# Side-chain swaps in a nanobody against a helix-turn-helix regulator

Our target is a helix-turn-helix transcriptional regulator from Micrococcaceae, possibly just one domain of it.

Target sequence: MRLKNRDLLRAMVIVQEDVDTARKTGRPIPASKTPQRALADRAGVTGGFINHLTSGRRKSCEPRTAERISEALQIPLDVLFDSDETHGRSKKVSPKK

Starting nanobody, numbered sequentially: EVQLVESGGGLVQPGGSLRLSCAASGYFSLIRFIGWYRQAPGKGREFVAAIFNDGDIAYADSVKGRFTISRDNSKNTVYLQMNSLRAEDTAVYYCAANLRGRGRTLYWGQGTQVTVSS

The two are predicted to dock like this:
């Protein structure tokens, strides 16, 4: 499955820019963001894998990984991921199980 | 429940501008992001833009530089300023929200038609 929009993912996951901003301003990292290691653990991948998605070095992942990422972030699968090249797909989000 | 009401759609010429509004009511403090999706005739619904509670913003590549999403917290309203409109931007535009703790769902507005035609 292809990552639809890297900036959407980056807004839900702690990236280096968030750490730098928190240090500079003295404000905490927003509680709505998930640490990359925590996301990686829940998705069954390495922290490096998540970093590659957020940096743009990786643009796709296996469907099971996409589902696990979406579940860990508590967001519909089709918000973050698309089934490569495919268009005309239903926009209905599958309920979690 | 959160309710989302879109407004500001209409008919505009290529190169023109429109500003869409999405008024949110209920559970505003639970919103992780509010965003815009659009559905053109014969196509699926596609992501346009989102603004997160912390101020982070995401745009679809097709609208970067032309569209600006913003938020007015005093009115619980998100805006989409659409500039340099093209025929390919013709679609029904939907406001959508993702809420923390409410499951893996989006809450949708009714949609507002944007038509870009000569």
């Amino acid at each position: 499955m292809r990552l639809k929009n890297r900036d959407l993912l980056r807004a839900m996951v702690i990236v280096q820019e968030d750490v730098d901003t928190a240090r500079k301003t003295g404000r905490p990292i927003p509680a709505s963001k998930t640490p990359q290691r925590a996301l990686a653990d829940r998705a069954g991948v390495t922290g490096g894998f998540i970093n590659h998605l957020t940096s743009g070095r990786r643009k796709s992942c296996e469907p099971r990984t996409a589902e696990r990422i979406s579940e860990a972030l508590q967001i519909p699968l089709d918000v973050l991921f698309d089934s490569d090249e495919t268009h005309g797909r239903s926009k209905k989000v599958s309920p979690k199980k | 429940e959160v309710q989302l009401v879109e407004s500001g759609g209409g008919l505009v010429q290529p190169g023109g501008s429109l500003r869409l509004s999405c008024a949110a009511s209920g559970y505003f403090s639970l919103i992780r992001f509010i965003g815009w999706y659009r559905q053109a005739p014969g196509k699926g619904r596609e992501f346009v833009a989102a603004i997160f509670n912390d101020g982070d913003i995401a745009y679809a590549d097709s609208v970067k530089g032309r569209f600006t999403i913003s938020r007015d917290n005093s009115k619980n309203t998100v805006y989409l300023q659409m500039n340099s409109l093209r025929a390919e931007d013709t679609a029904v535009y939907y406001c959508a929200a993702n809420l923390r703790g409410r499951g893996r769902t989006l809450y949708w507005g009714q949609g507002t038609q944007v038509t870009v035609s000569s």

Every structure and binding outcome here is a computed prediction, and none has been measured.

## F52W/A58P/L106M

We begin with F52W/A58P/L106M, a predicted improvement on the starting binder. In CDR2, Phe52 lies against the target's Leu8, Ala11 and Met12, whereas the larger Trp spans Met12 and Ser32. Pro58 meets the target's Ala11 instead of Asp7 and Leu8, and in CDR3, Met106 trades the target's Val79 for Pro76.

The binder also repositions. Its Asp56 gives up a salt bridge to the target's Lys33 but escapes the like charge of Asp18. In the framework, Tyr37 reaches the target's Leu8, while Arg45 and Phe47 gain backbone hydrogen bonds to the target's Asn5. No single swap can take the credit. This mutant becomes our template, the best design so far.

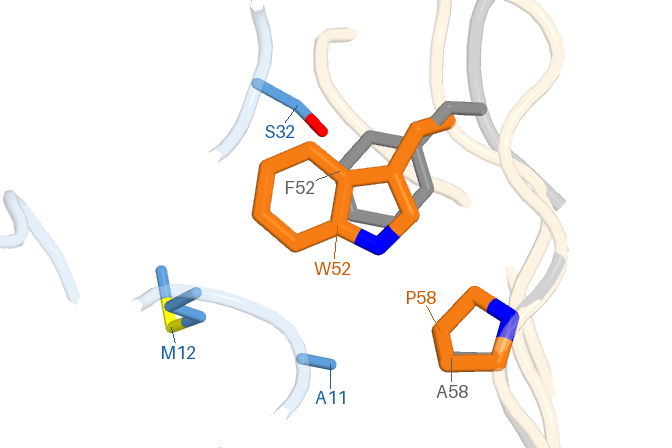
F52W/A58P near the target's Ala11, Met12 and Ser32, with the old binder laid onto the new pose, old side chains gray, new ones orange and target residues blue. Throughout, dashed lines are the polar contacts of just the one model drawn; the description keeps to bonds found in a majority of the models.

## W52N

For W52N, predicted affinity falls far below the template's. Asn hydrogen-bonds to the target's Ala11 backbone, but the ring's contacts with Met12 and Ser32 disappear, as do the new framework contacts. A small polar group apparently cannot replace a broad aromatic face.

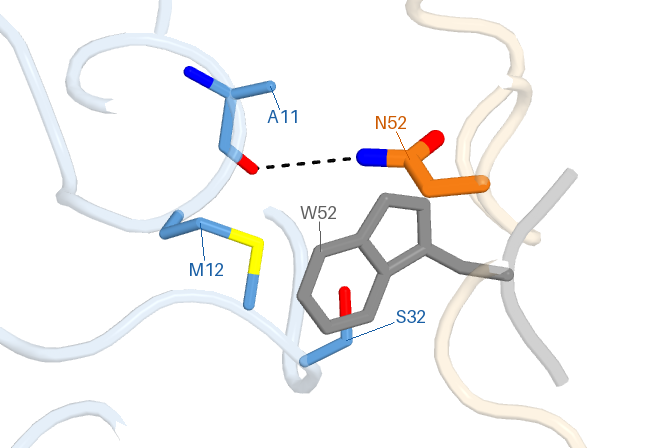
W52N beside the target's Ala11, Met12 and Ser32.

## R32W

Honestly, R32W looks like a big step backward in the model. Arg32, in CDR1, hydrogen-bonds to the backbone of the target's Leu73 and Gln74. With Trp, no reliable binding arrangement emerges. A rigid ring probably cannot mimic arginine's long reach toward those carbonyls.

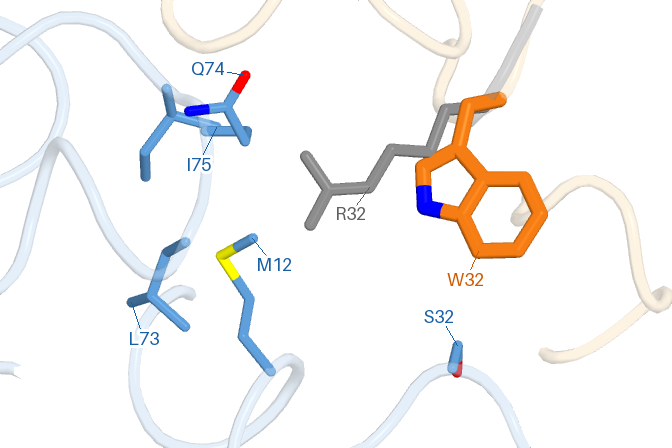
R32W laid onto the template's pose, near the target's Leu73, Gln74 and Ile75.

## D56V

Against this target, D56V is a large predicted regression. Asp56 in CDR2 rests on the target's Pro30, while Val contacts Ala11 instead. The binder shifts and sheds framework contacts with the target's Asn5 and Leu8, despite new contacts elsewhere. A branched, nonpolar side chain seems a poor fit here.

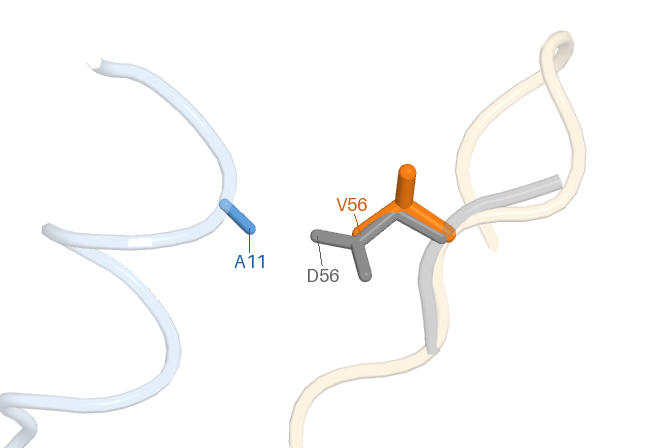
D56V beside the target's Ala11, with the old binder laid onto the new pose.

## Y59N

Computed affinity declines with Y59N. Both Tyr and Asn at this CDR2 position only graze the target's Asp7, so direct contacts explain little. The effect may be indirect: the binder's Asp54 loses its hydrogen bond to the target's Ser32 backbone, although Phe33 gains the target's Met12.

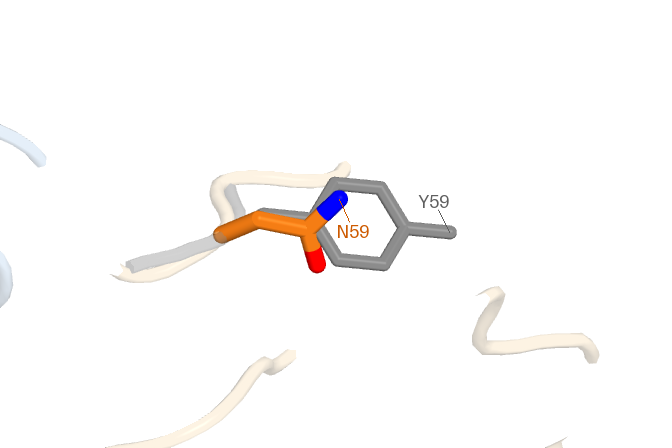
Y59N, with no target residue close enough to draw.

## R32Y/F33I/D54F

The R32Y/F33I/D54F mutant looks much weaker in the prediction. In the template, Arg32 holds the target's backbone, its neighbor Phe33 covers the target's Ile75, and Asp54 in CDR2 hydrogen-bonds to the target's Ala31 and Ser32. The mutant cannot be placed with confidence, and we cannot divide the blame.

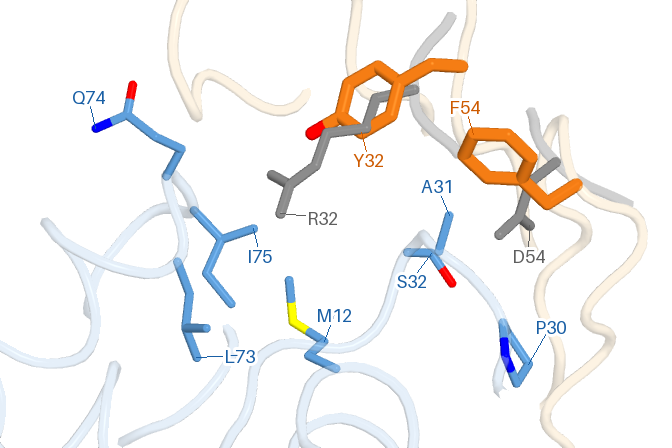
R32Y/D54F laid onto the template's pose, near the target's Ala31, Ser32, Leu73 and Gln74.

## R32N/Y59F/N98T

Next comes R32N/Y59F/N98T, a major predicted regression. Arg32 and CDR3's Asn98 both bond to the target's Gln74 backbone, while Tyr59 is peripheral. The mutant's placement is uncertain. Shortening both hydrogen-bonding side chains may leave that backbone out of reach, though neither swap is isolated.

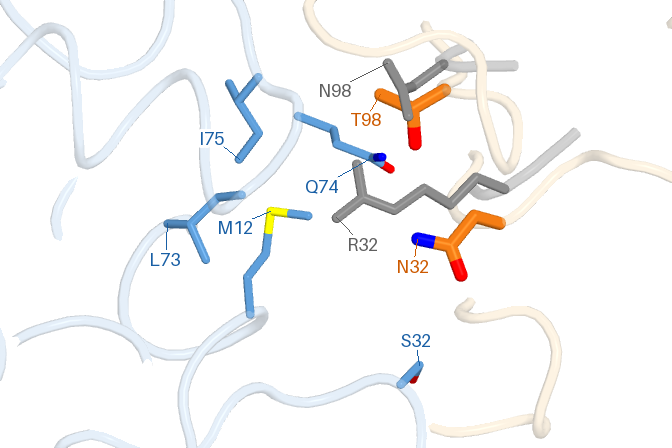
R32N/N98T near the target's Leu73, Gln74 and Ile75.

## R32Q/F33I/T105V

With R32Q/F33I/T105V, expected affinity drops sharply. The swaps replace the Arg32 anchor, the Phe33 ring over the target's Ile75, and Thr105, which just brushes the target's Pro76. No dependable complex appears. Gln can donate hydrogen bonds but lacks arginine's length and charge, which may matter, although the other swaps cloud the picture.

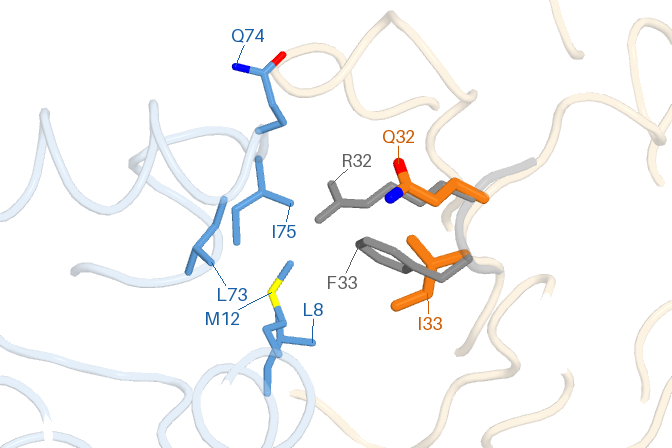
R32Q/F33I laid onto the template's pose, near the target's Met12, Leu73, Gln74 and Ile75.

## W52F/G103S/R104S

Frankly, the model sees W52F/G103S/R104S as a long step backward. Phe52 returns to the target's Leu8, Ala11 and Met12, and Ser103 loses glycine's faint touch on the target's Gln74. In CDR3, Arg104 forms salt bridges with the target's Glu67 and Glu71, whereas Ser reaches only Gln74 and Ile75. The missing charge is a plausible culprit, but only one of several.

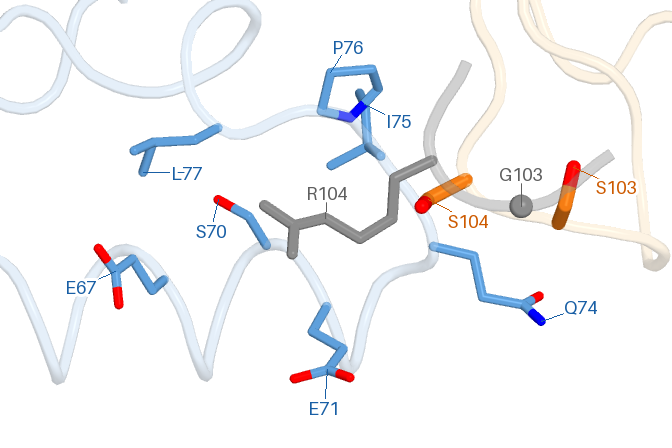
G103S/R104S near the target's Glu67, Glu71, Gln74 and Ile75.

## M106A

M106A is predicted to bind far less well than the template. Met106 leans on the target's Pro76, and trimming it to a methyl leaves no trustworthy pose. Since Leu also makes contact in the starting design, this position seems to need a sizable hydrophobic side chain.

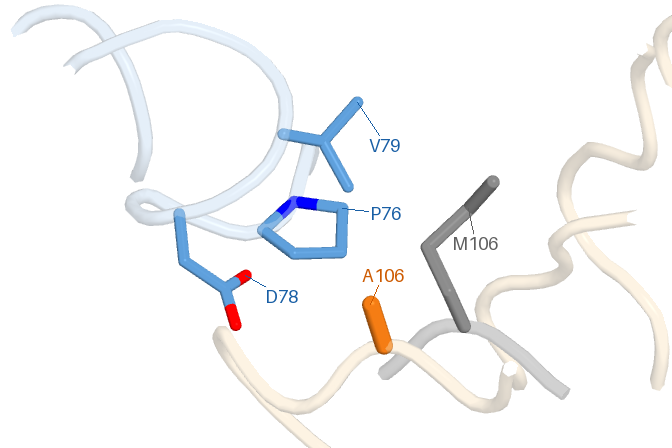
M106A near the target's Pro76, Asp78 and Val79.

## R104W

The affinity forecast for R104W is a steep decline. Besides pairing with the target's glutamates, Arg104 lies along its Ser70, Gln74 and Ile75. Trp offers surface but no charge, and the model finds no convincing fit. Bulk alone seems insufficient.

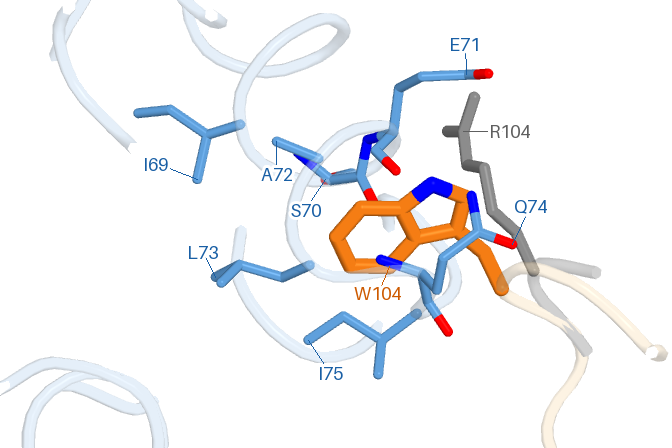
R104W laid onto the template's pose, near the target's Ser70, Glu71, Gln74 and Ile75.

## D56N

D56N looks like a real step forward in the model. Asn keeps aspartate's contact with the target's Pro30 and adds a hydrogen bond to the Ala11 backbone, while the binder's Ala60 slips off the target's Asp7. Unlike Asp or Val, Asn has a side-chain donor for a backbone carbonyl, which probably explains the gain. This is our new template.

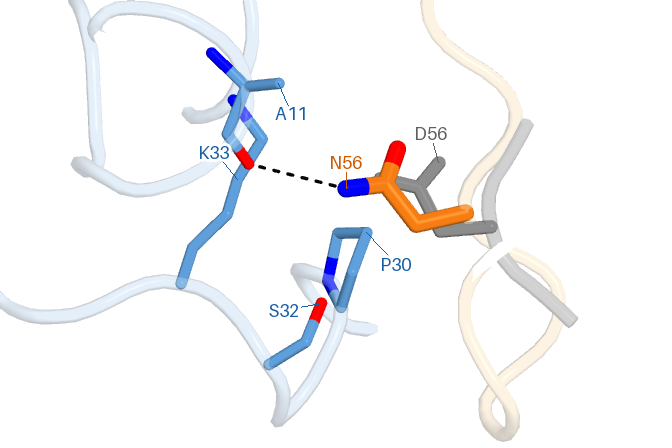
D56N among the target's Ala11, Pro30, Ser32 and Lys33.

## R104Y

With R104Y, we get a large predicted regression. Tyr touches only the target's Gln74, forfeiting arginine's salt bridges and its hydrogen bond to the Glu67 backbone. The binder's Asn98 also lets go of the target's Gln74. Taken with Ser and Trp, this suggests that the acidic patch needs a positive partner.

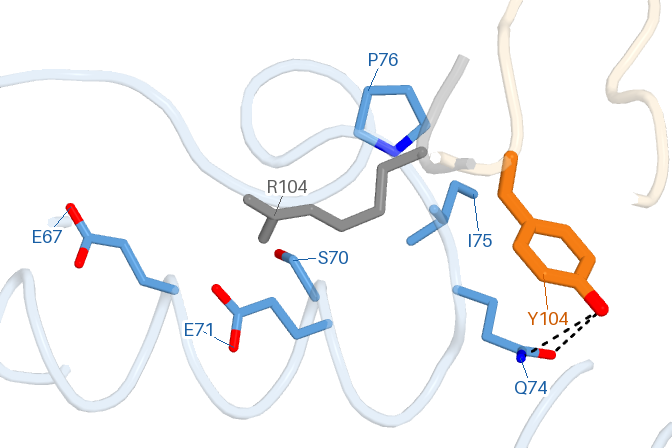
R104Y near the target's Glu67, Glu71, Gln74 and Ile75.

## N53R

Predicted affinity is essentially unchanged by N53R. Neither side chain at this CDR2 position makes lasting contact with the target, so the added charge presumably has no partner. We keep Asn53.

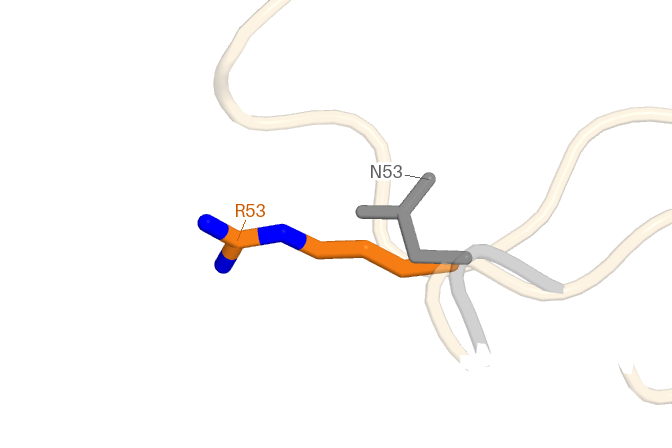
N53R, with no target residue close enough to draw.

## P58G

The P58G mutant looks like an improvement, computationally speaking. Pro58 presses on the target's Ala11, which Gly hardly reaches, but other residues engage more. Asn56 adds a hydrogen bond to the target's Ser32 and contact with Lys33, and Phe33 gains the target's Met12, though Arg45 releases the target's Asn5. Glycine's small size and flexibility may let CDR2 settle in. We adopt this as the template.

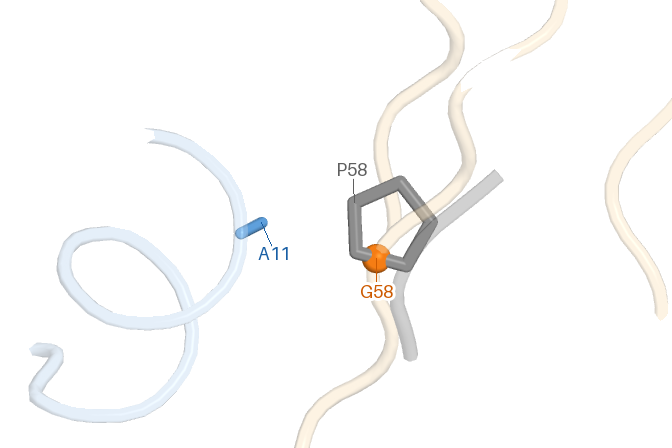
P58G beside the target's Ala11.

## G58D

G58D is a predicted regression from that template. Asp restores contact with the target's Ala11, and some framework contacts return. However, the binder's Phe33, Trp52 and Asp54 lose interactions with the target's Met12, Leu8 and Ser32 backbone, respectively. As with Pro, filling this space seems to cost contacts nearby.

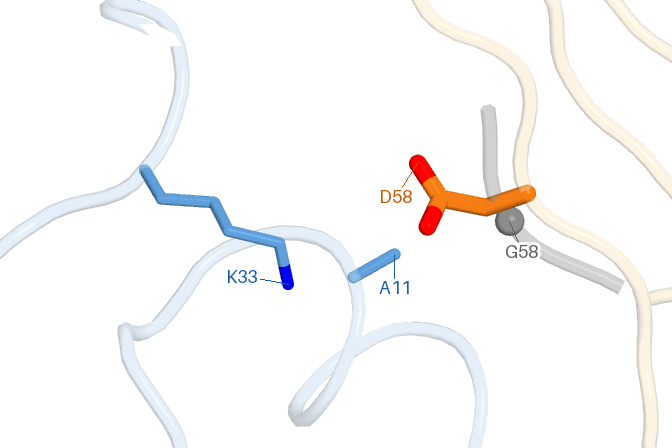
G58D near the target's Ala11 and Lys33.

## D54H

For D54H, modelled affinity falls a long way. Asp54 hydrogen-bonds to the backbone of the target's Ala31 and Ser32, and to the serine side chain. With His, the complex becomes uncertain, as it does in the mutant containing Phe54. A compact carboxylate probably fits this loop in a way that rings cannot.

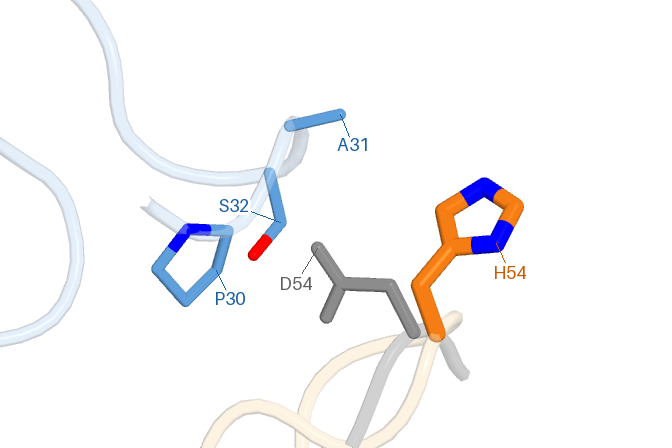
D54H laid onto the template's pose, near the target's Pro30, Ala31 and Ser32.

## F33L

Honestly, F33L looks like a wash in the prediction. Phe33 rests against the target's Met12 and Ile75, which Leu only skims. New contacts may compensate, with the binder's Tyr37, Arg104 and Met106 reaching the target's Val79, Ser70 and Ile75, respectively. We keep Phe33.

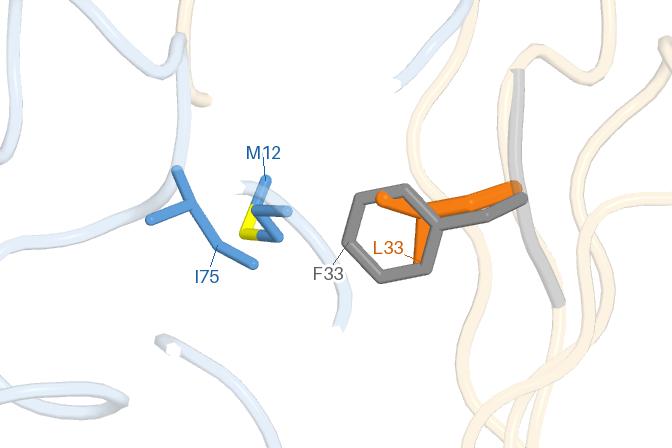
F33L beside the target's Met12 and Ile75.

## N98W

N98W comes out as a major predicted regression. Trp lies against the target's Ile75 and Pro76 but gives up asparagine's hydrogen bond to the Gln74 backbone, and the binder's Tyr37 leaves the target's Leu8. Extra nonpolar contact apparently does not repay those losses.

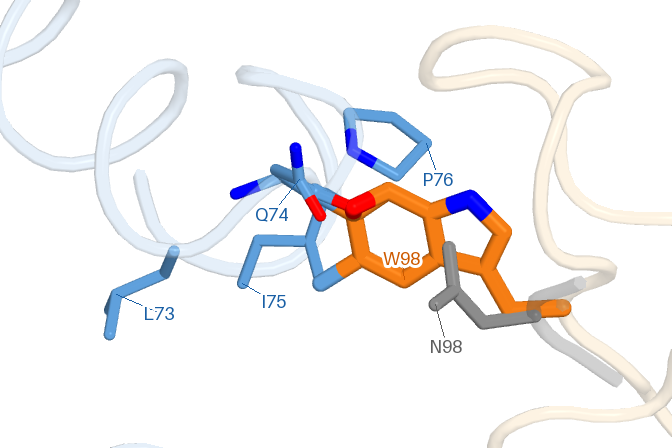
N98W near the target's Gln74, Ile75 and Pro76.

## The resulting design

The best design is the template carrying F52W/D56N/A58G/L106M relative to the start. It is predicted to bind far better than the starting nanobody, and its interface is modelled with confidence.

Its sequence: EVQLVESGGGLVQPGGSLRLSCAASGYFSLIRFIGWYRQAPGKGREFVAAIWNDGNIGYADSVKGRFTISRDNSKNTVYLQMNSLRAEDTAVYYCAANLRGRGRTMYWGQGTQVTVSS

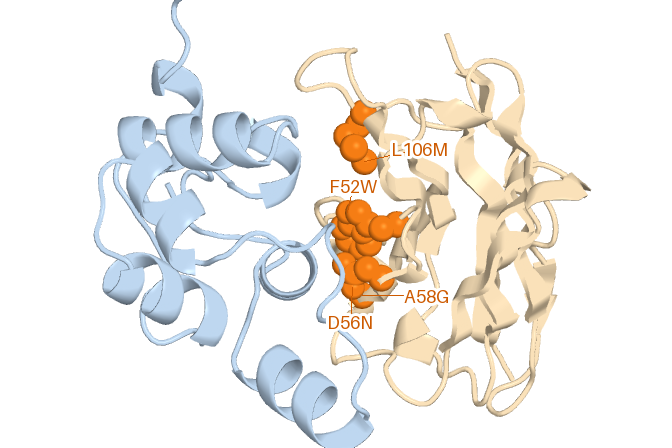
The whole final complex, with the target pale blue, the binder pale orange and side chains that differ from the start as orange spheres.

## What this target wants

The predictions favor polar anchors matched to the target's backbone: Arg32 and Asn98 at the target's Leu73–Gln74 stretch, Asp54 at its Ala31–Ser32 loop, and Asn56 as a donor to its Ala11. They also favor the long, positive Arg104 beside the target's Glu67 and Glu71.

Around those anchors, they favor hydrophobic cover. That means an aromatic residue such as Trp52 over the target's Leu8, Ala11 and Met12, Phe or Leu at binder position 33 by the target's Met12 and Ile75, and a sizable side chain such as Met106 on the target's Pro76. The framework's Tyr37 and Phe47 add contact around the target's Leu8. Binder position 58 does best as Gly, Tyr59 is worth keeping, and position 53 tolerates Arg without benefit.

Going by these predictions, we should avoid rings at binder positions 32, 54, 98 and 104, small side chains at 52 and 106, Val at 56 and Asp at 58.